# Substitutions in an antibody Fv against a Spirochaetota nucleotidyltransferase domain-containing protein

The target was a nucleotidyltransferase domain-containing protein from Spirochaetota, possibly a single domain of it.

Target sequence: MKGSSMSLEAERLKRRFKKDRERAEERRARAQGYARTLAQEMGKADPTLRTVIGFGSTFETWRPYRMDSDIDLAIEGGDWGALWSLIPTGEFTVSLIELDIQPEAFAKQVRIHGIVLYEKK

Starting Fv, with heavy chain (HC) and light chain (LC) each numbered sequentially: VH: QVQLVESGGGVVQPGRSLRLSCAASGFTFSEYSMHWVRQAPGKGLEWVAVISSNGSTKYYADSVKGRFTISRDNSKNTLYLQMNSLRAEDTAVYYCARNGYYGSGGPFGLDIWGQGTMVTVSS VL: DIQMTQSPSTLSASVGDRVTITCRASQSINKYLAWYQQKPGKAPKLLIYKASNLESGVPLRFSGSGSGTEFTLTISSLQPDDFATYYCQQLQPPRTFGQGTKVEIK

This is the structural model for those sequences.
């Protein structure tokens, strides 16, 4: 075992790094749950809303997640101002993006890599 | 060289109509959302309208809603603004502008502007 | 609707001065704000997008900061080419511009 001769300091740093990763993943999980609930509330509140897509580090799990990471949400349809007013201040900063008018290259990336959180039937 | 060129401005009486055109070149027009922005003489900038890249989604400022129609013809690389029931307060230079793209998410600024075309509405 | 208020309306400055222009939104717009420069008789030119990102080809003396409701554009050392009118724009509906700040030679 090549790691068996590691210094006490190196072992303390390794444990701290593991704990930090665990806290970040727990926060990501809470962020995902918060975003799913928020997306459903948006759909209930606005009959013109067609789609809410979660993207960014909260939902694209191959991306690094930080303790200050935003929740990135994209909408298709809906009244942005009304939907924005539903988002309380709190633990998570939410970015709300009008996907319909973004450049097509960006919109394609969001649709491919994002997770649909709400879709009107 | 990326370019937007507006045309169709002129002097018209209140209640009349006018159609503006914006010719795009040097980029793939069909990939970008497009805007109209106006500026009354000696005044600031006022956003007017936006149209999505395929033309299916359109939004208007309250001041022009119901009177102005934004449209596009991607086969001609041309953006349009149909202005009906013109009023004196519509007097302005009208700019077409491209919605920029910068990789990561979020609304983007207007990265390419035309030179503008003047519309004067007076008796 | 979201109102955007710029201050000051006019600013007199000398070459080499540090210039700060403020834009305030009537409600939070997160970081979705752009800054533009406009010279007389010309179209606006994009300087800053998403509050703090410098557009390609814009001199490094320009910088932007802020989020929520208060934003600043800073010119670290004013040059002759920088005498112009500056506008902020919030980038979500209704995509409101500030009223402008004219930077004049002192």
């Amino acid at each position: 075992m090549k790691g068996s001769s590691m210094s006490l300091e190196a072992e303390r740093l390794k444990r701290r790094f593991k704990k930090d990763r665990e806290r970040a993943e727990e926060r990501r999980a809470r962020a995902q749950g918060y975003a799913r609930t928020l997306a459903q509330e948006m759909g209930k509140a606005d009959p013109t809303l067609r789609t809410v897509i979660g993207f960014g580090s909260t939902f694209e799990t191959w991306r690094p997640y930080r303790m200050d990471s935003d929740i990135d949400l994209a909408i298709e349809g809906g009244d942005w101002g009304a939907l924005w007013s539903l988002i309380p201040t709190g633990e998570f900063t939410v970015s709300l993006i009008e996907l319909d008018i973004q450049p097509e290259a960006f919109a394609k990336q969001v649709r491919i890599h994002g997770i649909v959180l709400y879709e009107k039937k | 060289q990326v370019q937007l060129v507006e045309s169709g401005g002129g002097v018209v009486q209140p209640g009349r109509s006018l159609r503006l055109s914006c010719a795009a070149s040097g980029f793939t027009f069909s990939e970008y959302s497009m805007h109209w922005v106006r500026q009354a003489p000696g005044k600031g900038l006022e956003w007017v309208a936006v149209i999505s890249s395929n033309g299916s989604t359109k939004y208007y400022a309250d001041s022009v809603k119901g009177r102005f129609t934004i449209s596009r013809d991607n086969s001609k690389n041309t953006l349009y603004l149909q202005m009906n029931s013109l009023r004196a307060e519509d007097t302005a230079v009208y700019y077409c502008a491209r919605n920029g793209y910068y990789g990561s998410g979020g609304p983007f600024g207007l990265d390419i502007w035309g030179q503008g075309t003047m519309v004067t509405v007076s008796s | 609707d979201i109102q955007m208020t710029q201050s000051p309306s006019t600013l007199s400055a000398s070459v080499g001065d540090r210039v700060t222009i403020t834009c305030r939104a009537s409600q939070s717009i997160n970081k979705y704000l752009a800054w533009y420069q406009q010279k007389p008789g010309k179209a606006p030119k994009l300087l800053i997008y998403k509050a703090s990102n410098l557009e390609s080809g814009v001199p490094l003396r320009f910088s932007g900061s802020g989020s929520g409701t208060e934003f600043t554009l800073t010119i670290s050392s004013l040059q002759p080419d920088d005498f112009a009118t500056y506008y902020c724009q919030q980038l979500q509906p209704p995509r409101t511009f500030g009223q402008g700040t004219k930077v004049e030679i002192k």

All structures and outcomes here were computed, and no affinity was measured.

## Trial 1: LC Q92S

LC Q92S probably improved binding, according to the prediction. In CDR-L3, the glutamine had lain against target W80 and hydrogen-bonded to that residue and to the backbone of target L96. Serine kept the packing but gave up the hydrogen bonds, so the contacts alone did not explain the gain. A shorter side chain may simply have fitted better beside the bulky tryptophan. This variant became the baseline.

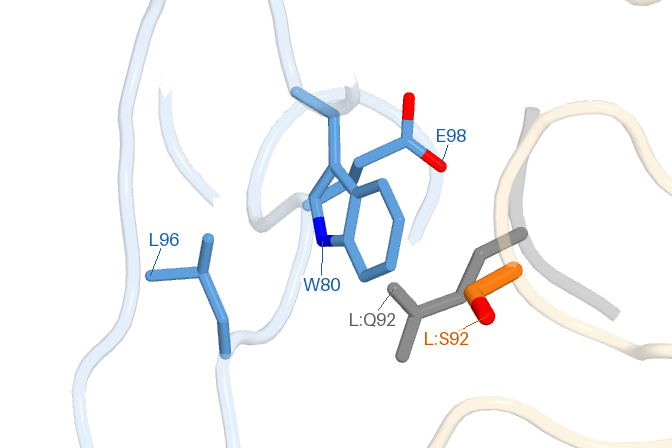
LC Q92S with target W80, L96 and E98, showing the old side chain in gray, the new one in orange and target residues in blue. Only one of the repeated predictions is pictured each time, with dashes for its possible hydrogen bonds; a bond that most other predictions lack is treated as absent in the text.

## Trial 2: HC G106T

With HC G106T made, predicted binding was poorer. This CDR-H3 glycine had only grazed target I97, Q102 and F106, and threonine grazed I97 alone. Glycine permits backbone angles that a β-branched residue resists, so the cost may have lain in the shape of the loop. The glycine stayed.

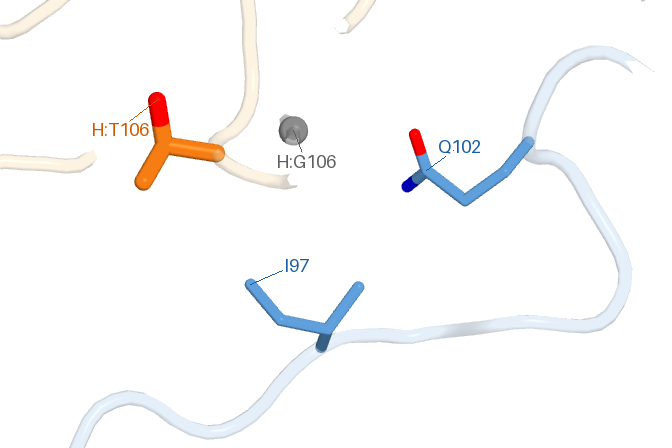
HC G106T beside target I97 and Q102.

## Trial 3: LC S92V

Following LC S92V, the Fv was predicted to bind more weakly. Valine rested on target W80 just as serine had, and HC T57 picked up a contact with target I101, so no lost contact accounted for the decline. A hydrophobic group might seem a natural partner for tryptophan, but valine's branch may have been too wide here. Serine was retained.

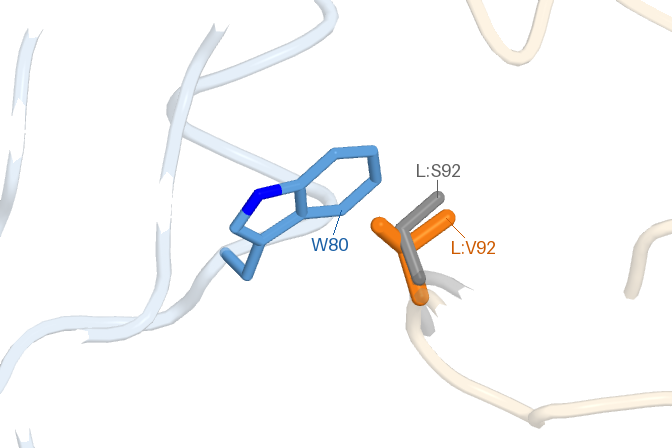
LC S92V next to target W80.

## Trial 4: HC N99H

Against the target, HC N99H made for a better binder in the model. The asparagine, at the base of CDR-H3, had scarcely reached target I101 and P103. Histidine packed against both and hydrogen-bonded to target Q102 between them. An imidazole ring offers a flat face along with polar nitrogens, which plausibly suited a loop that mixed nonpolar and polar residues. The substitution joined LC Q92S in the baseline.

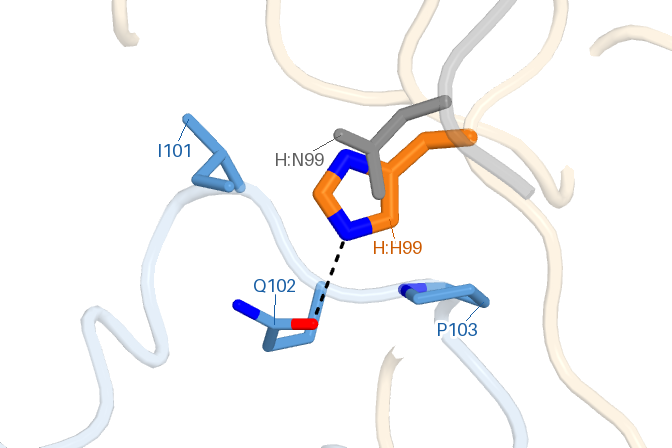
HC N99H with target I101, Q102 and P103.

## Trial 5: LC S28R

Carrying LC S28R, the Fv was expected to attach more firmly. The CDR-L1 serine had engaged target W84 through a backbone hydrogen bond. Arginine preserved that bond, lay against target W84 and T89, and hydrogen-bonded to the backbone of target I87. It formed no salt bridge, so its value probably came from its reach, its packing surface and its hydrogen-bond donors.

Nearby contacts shifted too. LC N30 exchanged hydrogen bonds to target S95 and the V94 backbone for one to the L96 backbone, and settled against target W80. LC K31 gained a salt bridge to target D70. These changes may have shared in the benefit, and the arginine was carried forward.

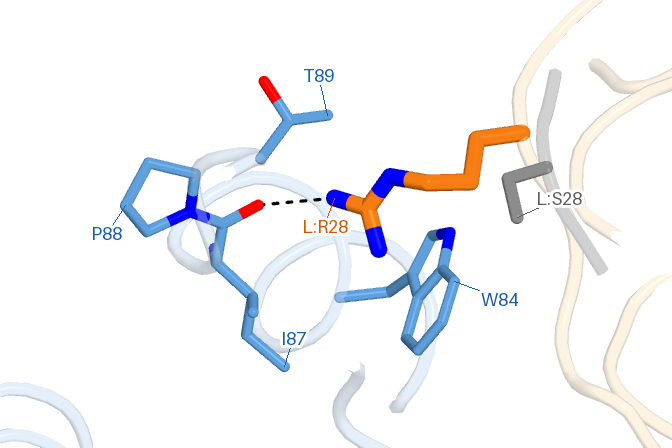
LC S28R with target W84, I87, P88 and T89.

## Trial 6: LC L91A

The LC L91A variant was predicted to bind less avidly than the baseline. The CDR-L3 leucine had only brushed target E98, and alanine made no lasting contact. Around target I101, HC V50 lost its packing while HC H99 gained some. Since an LC substitution disturbed HC contacts, the leucine may have been supporting the binding loops where the chains met. It was left in place.

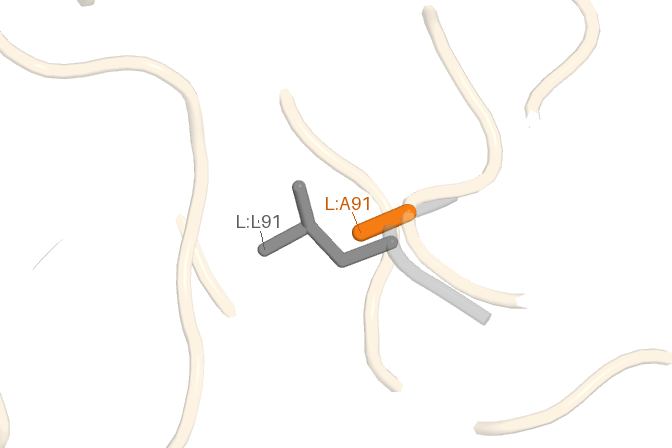
LC L91A, with no target residue near enough to be drawn.

## Trial 7: HC S30N

HC S30N probably made no difference to binding, as modelled. Serine and asparagine alike sat in CDR-H1 at the fringe of the interface, only just reaching target E104. HC T57 gained a contact with target I101, to no evident benefit. The baseline did not change.

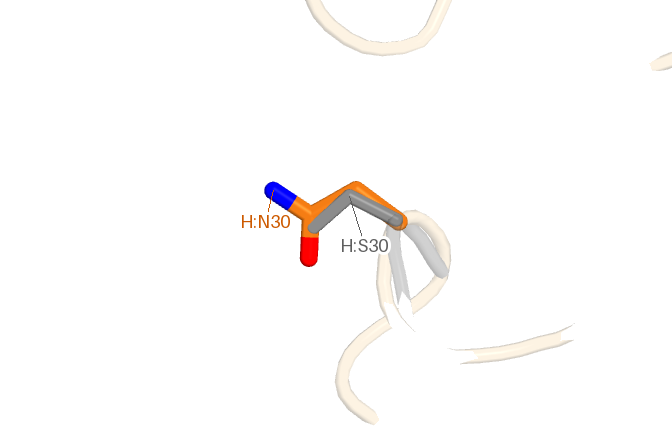
HC S30N, with no target residue close enough to appear.

## Trial 8: LC P93S

When LC P93S was made, computed binding was far poorer. The CDR-L3 proline had packed against target W80 and E98, whereas serine reached only W80. The losses extended into CDR-L1: LC R28 lost its packing on target W84 and its bond to the I87 backbone, and LC N30 came away from target W80. Proline restricts the backbone, so it may have held CDR-L3 in a shape that seated the neighbouring loop as well. The proline was kept.

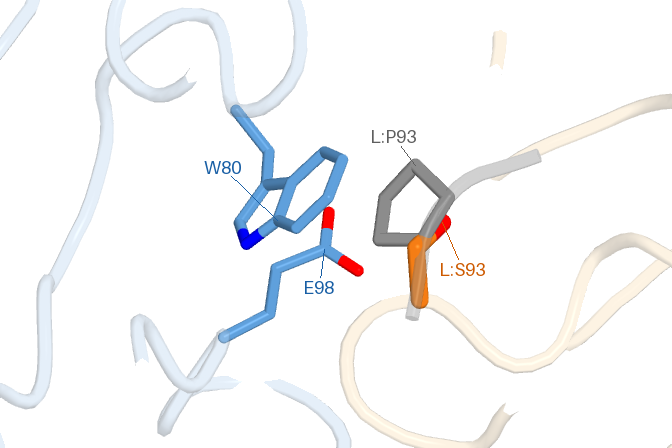
LC P93S with target W80 and E98, the old binder superimposed on the new pose.

## Trial 9: HC P107Y

Following HC P107Y, the Fv was predicted to bind about as strongly as before. This CDR-H3 proline had rested on target Q102 and F106, and tyrosine found no stable contact. The adjacent HC F108, however, moved against target Q102, P103 and F106. The neighbour apparently compensated by covering the same patch. With no net gain, the substitution was not adopted.

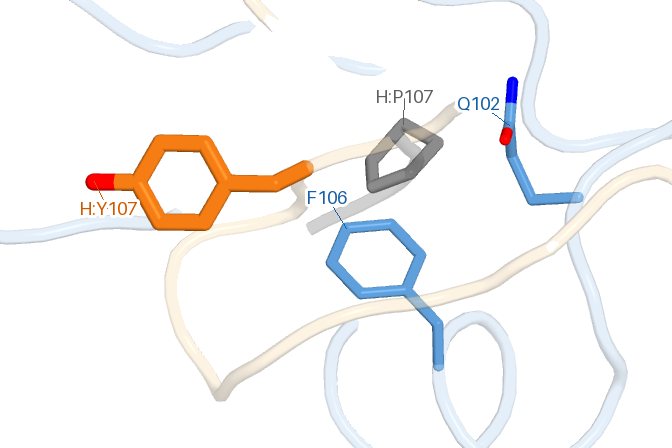
HC P107Y with target Q102 and F106.

## Trial 10: HC S30A

Against the target, HC S30A left predicted binding essentially unchanged. Alanine skimmed target E104 much as serine had. Neither removing the hydroxyl nor replacing it with an amide in trial 7 had mattered, which suggested that this side chain contributed little. Serine remained in the baseline.

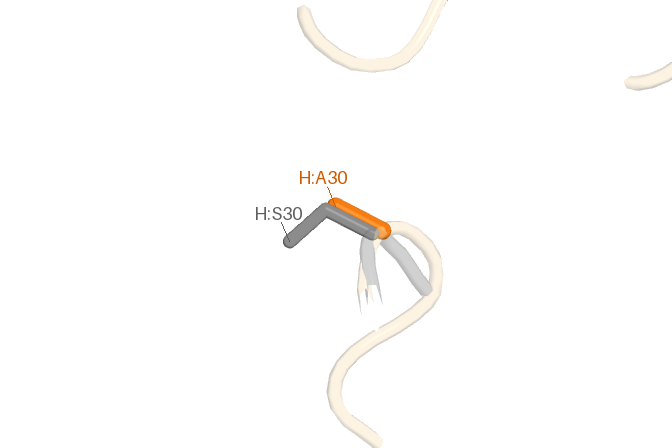
HC S30A, with no target residue within drawing range.

## Trial 11: LC S92K

Carrying LC S92K, the Fv was expected to attach much less firmly. Lysine still lay against target W80 but formed no salt bridge with nearby target E98. LC N30 lost its contact with target W80, and its hydrogen bond moved from the backbone of target L96 back to that of V94. HC P107 also lost its packing on target Q102.

Glutamine, valine and lysine had now each fared worse than serine despite their differing chemistry. Limited room was the simplest inference, with an unpaired charge perhaps adding to the cost of lysine. Serine stayed.

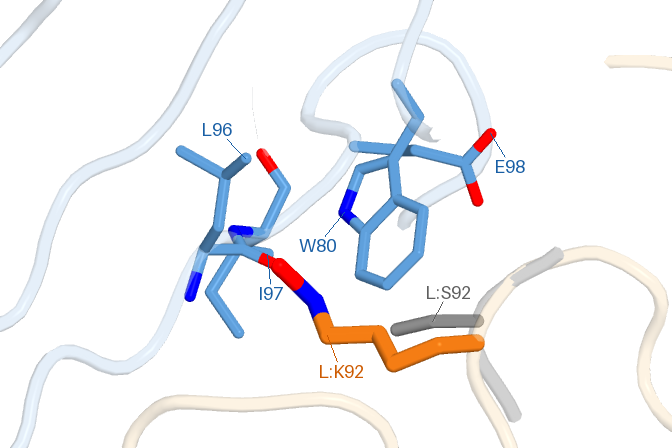
LC S92K among target W80, L96, I97 and E98.

## Trial 12: LC P93F

The LC P93F variant was predicted to bind far less avidly than the baseline. Phenylalanine kept the contact with target W80 but lost the one with E98, and LC N30 again left target W80. A small polar residue and a large aromatic one had thus shared these losses, pointing to a need for proline's compact ring and constrained backbone. The substitution was discarded.

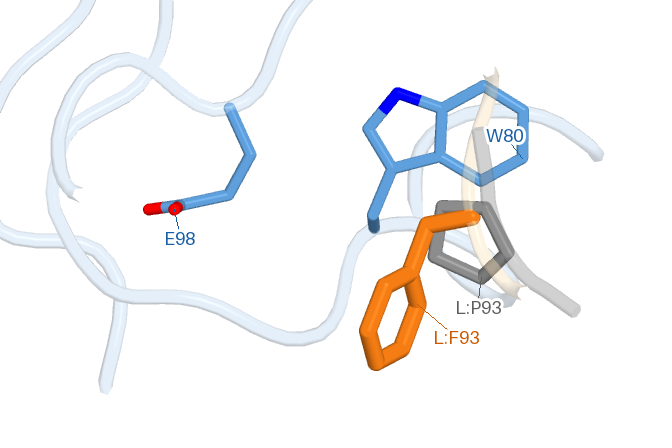
LC P93F beside target W80 and E98.

## Trial 13: HC S52N

HC S52N probably had little effect on binding, by the prediction. In CDR-H2, asparagine kept serine's packing on target I101 and added a hydrogen bond to the backbone of target D100. HC T57 gained a contact with target I101 while HC S33 lost its packing there. The new bond may only have offset the cost of removing water from the amide. The baseline stood.

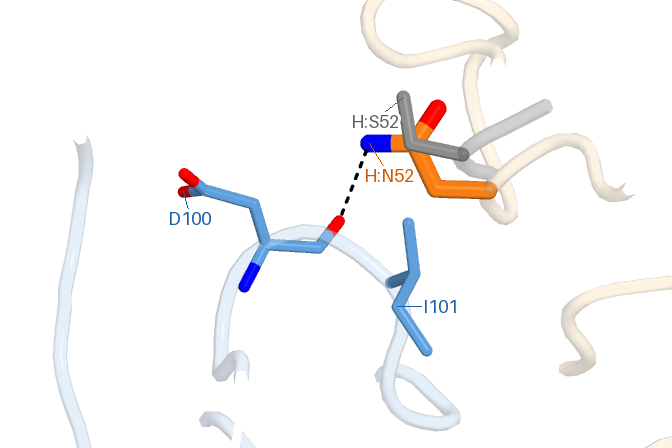
HC S52N with target D100 and I101.

## Trial 14: HC G103S

With HC G103S made, predicted binding was comparable. The CDR-H3 glycine had made only glancing contact with target F106, and serine made no consistent contact at all. Little seemed to be at stake at this position, and the glycine was retained.

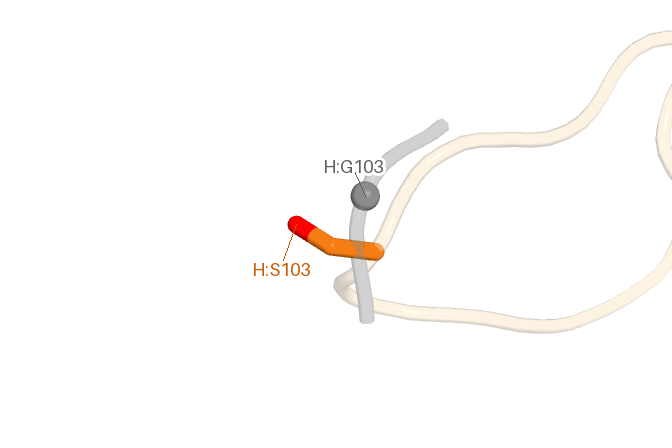
HC G103S, with no target residue close enough to show.

## Trial 15: LC I29L

Following LC I29L, the Fv was expected to bind about as strongly as before. Both isomers lay in CDR-L1 at the margin of target W84. Moving the branch preserved size and hydrophobicity, and apparently offered the target nothing new. Isoleucine stayed.

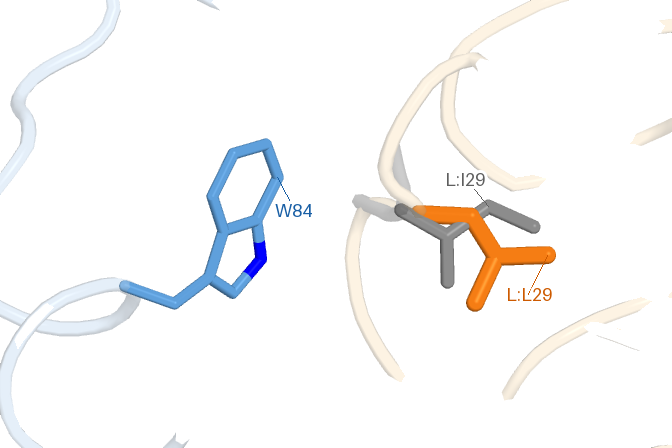
LC I29L near target W84.

## The final design

The best design was the baseline reached in trial 5, carrying LC Q92S + HC N99H + LC S28R. It was predicted to bind far better than the starting Fv, and its interface was modelled with confidence.

Final sequence: VH: QVQLVESGGGVVQPGRSLRLSCAASGFTFSEYSMHWVRQAPGKGLEWVAVISSNGSTKYYADSVKGRFTISRDNSKNTLYLQMNSLRAEDTAVYYCARHGYYGSGGPFGLDIWGQGTMVTVSS VL: DIQMTQSPSTLSASVGDRVTITCRASQRINKYLAWYQQKPGKAPKLLIYKASNLESGVPLRFSGSGSGTEFTLTISSLQPDDFATYYCQQLSPPRTFGQGTKVEIK

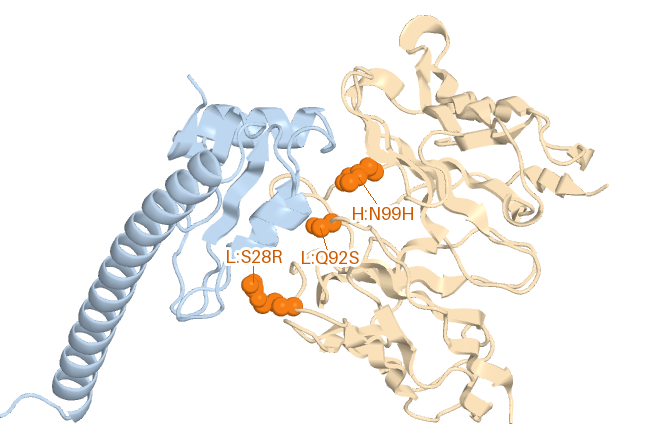
The whole final complex, with the target in pale blue, the binder in pale orange and the side chains that differ from the start as orange spheres.

## What the target wanted from a binder

On the LC side, the interface centred on the target's helical tryptophans, W80 and W84, and the strand beside them. The predictions favored a small serine at LC 92 and proline at LC 93, both against target W80, and a long arginine at LC 28 spanning target W84, I87 and T89. LC N30 touched both tryptophans, and LC Y32 covered target I97. Positive side chains met the acidic residues, with LC K31 at target D70 and D72 and LC R95 at target E98, although these positions were never varied.

On the HC side, the interface followed target D100 through F106. HC S33, V50, S52 and Y59 surrounded target I101, while HC Y101 laid its ring across target P103, A105 and F106. Here the predictions favored histidine at HC 99, able both to pack on target P103 and to hydrogen-bond to target Q102.

The predictions argued against enlarging LC S92, replacing LC P93, trimming LC L91 to alanine or exchanging HC G106 for threonine. The substitutions tried at HC 30, 52, 103 and 107 and at LC 29 were tolerated without gain. Overall, the models favored side chains that combined packing with hydrogen bonding where there was room, while sparing the residues that appeared to shape the loops.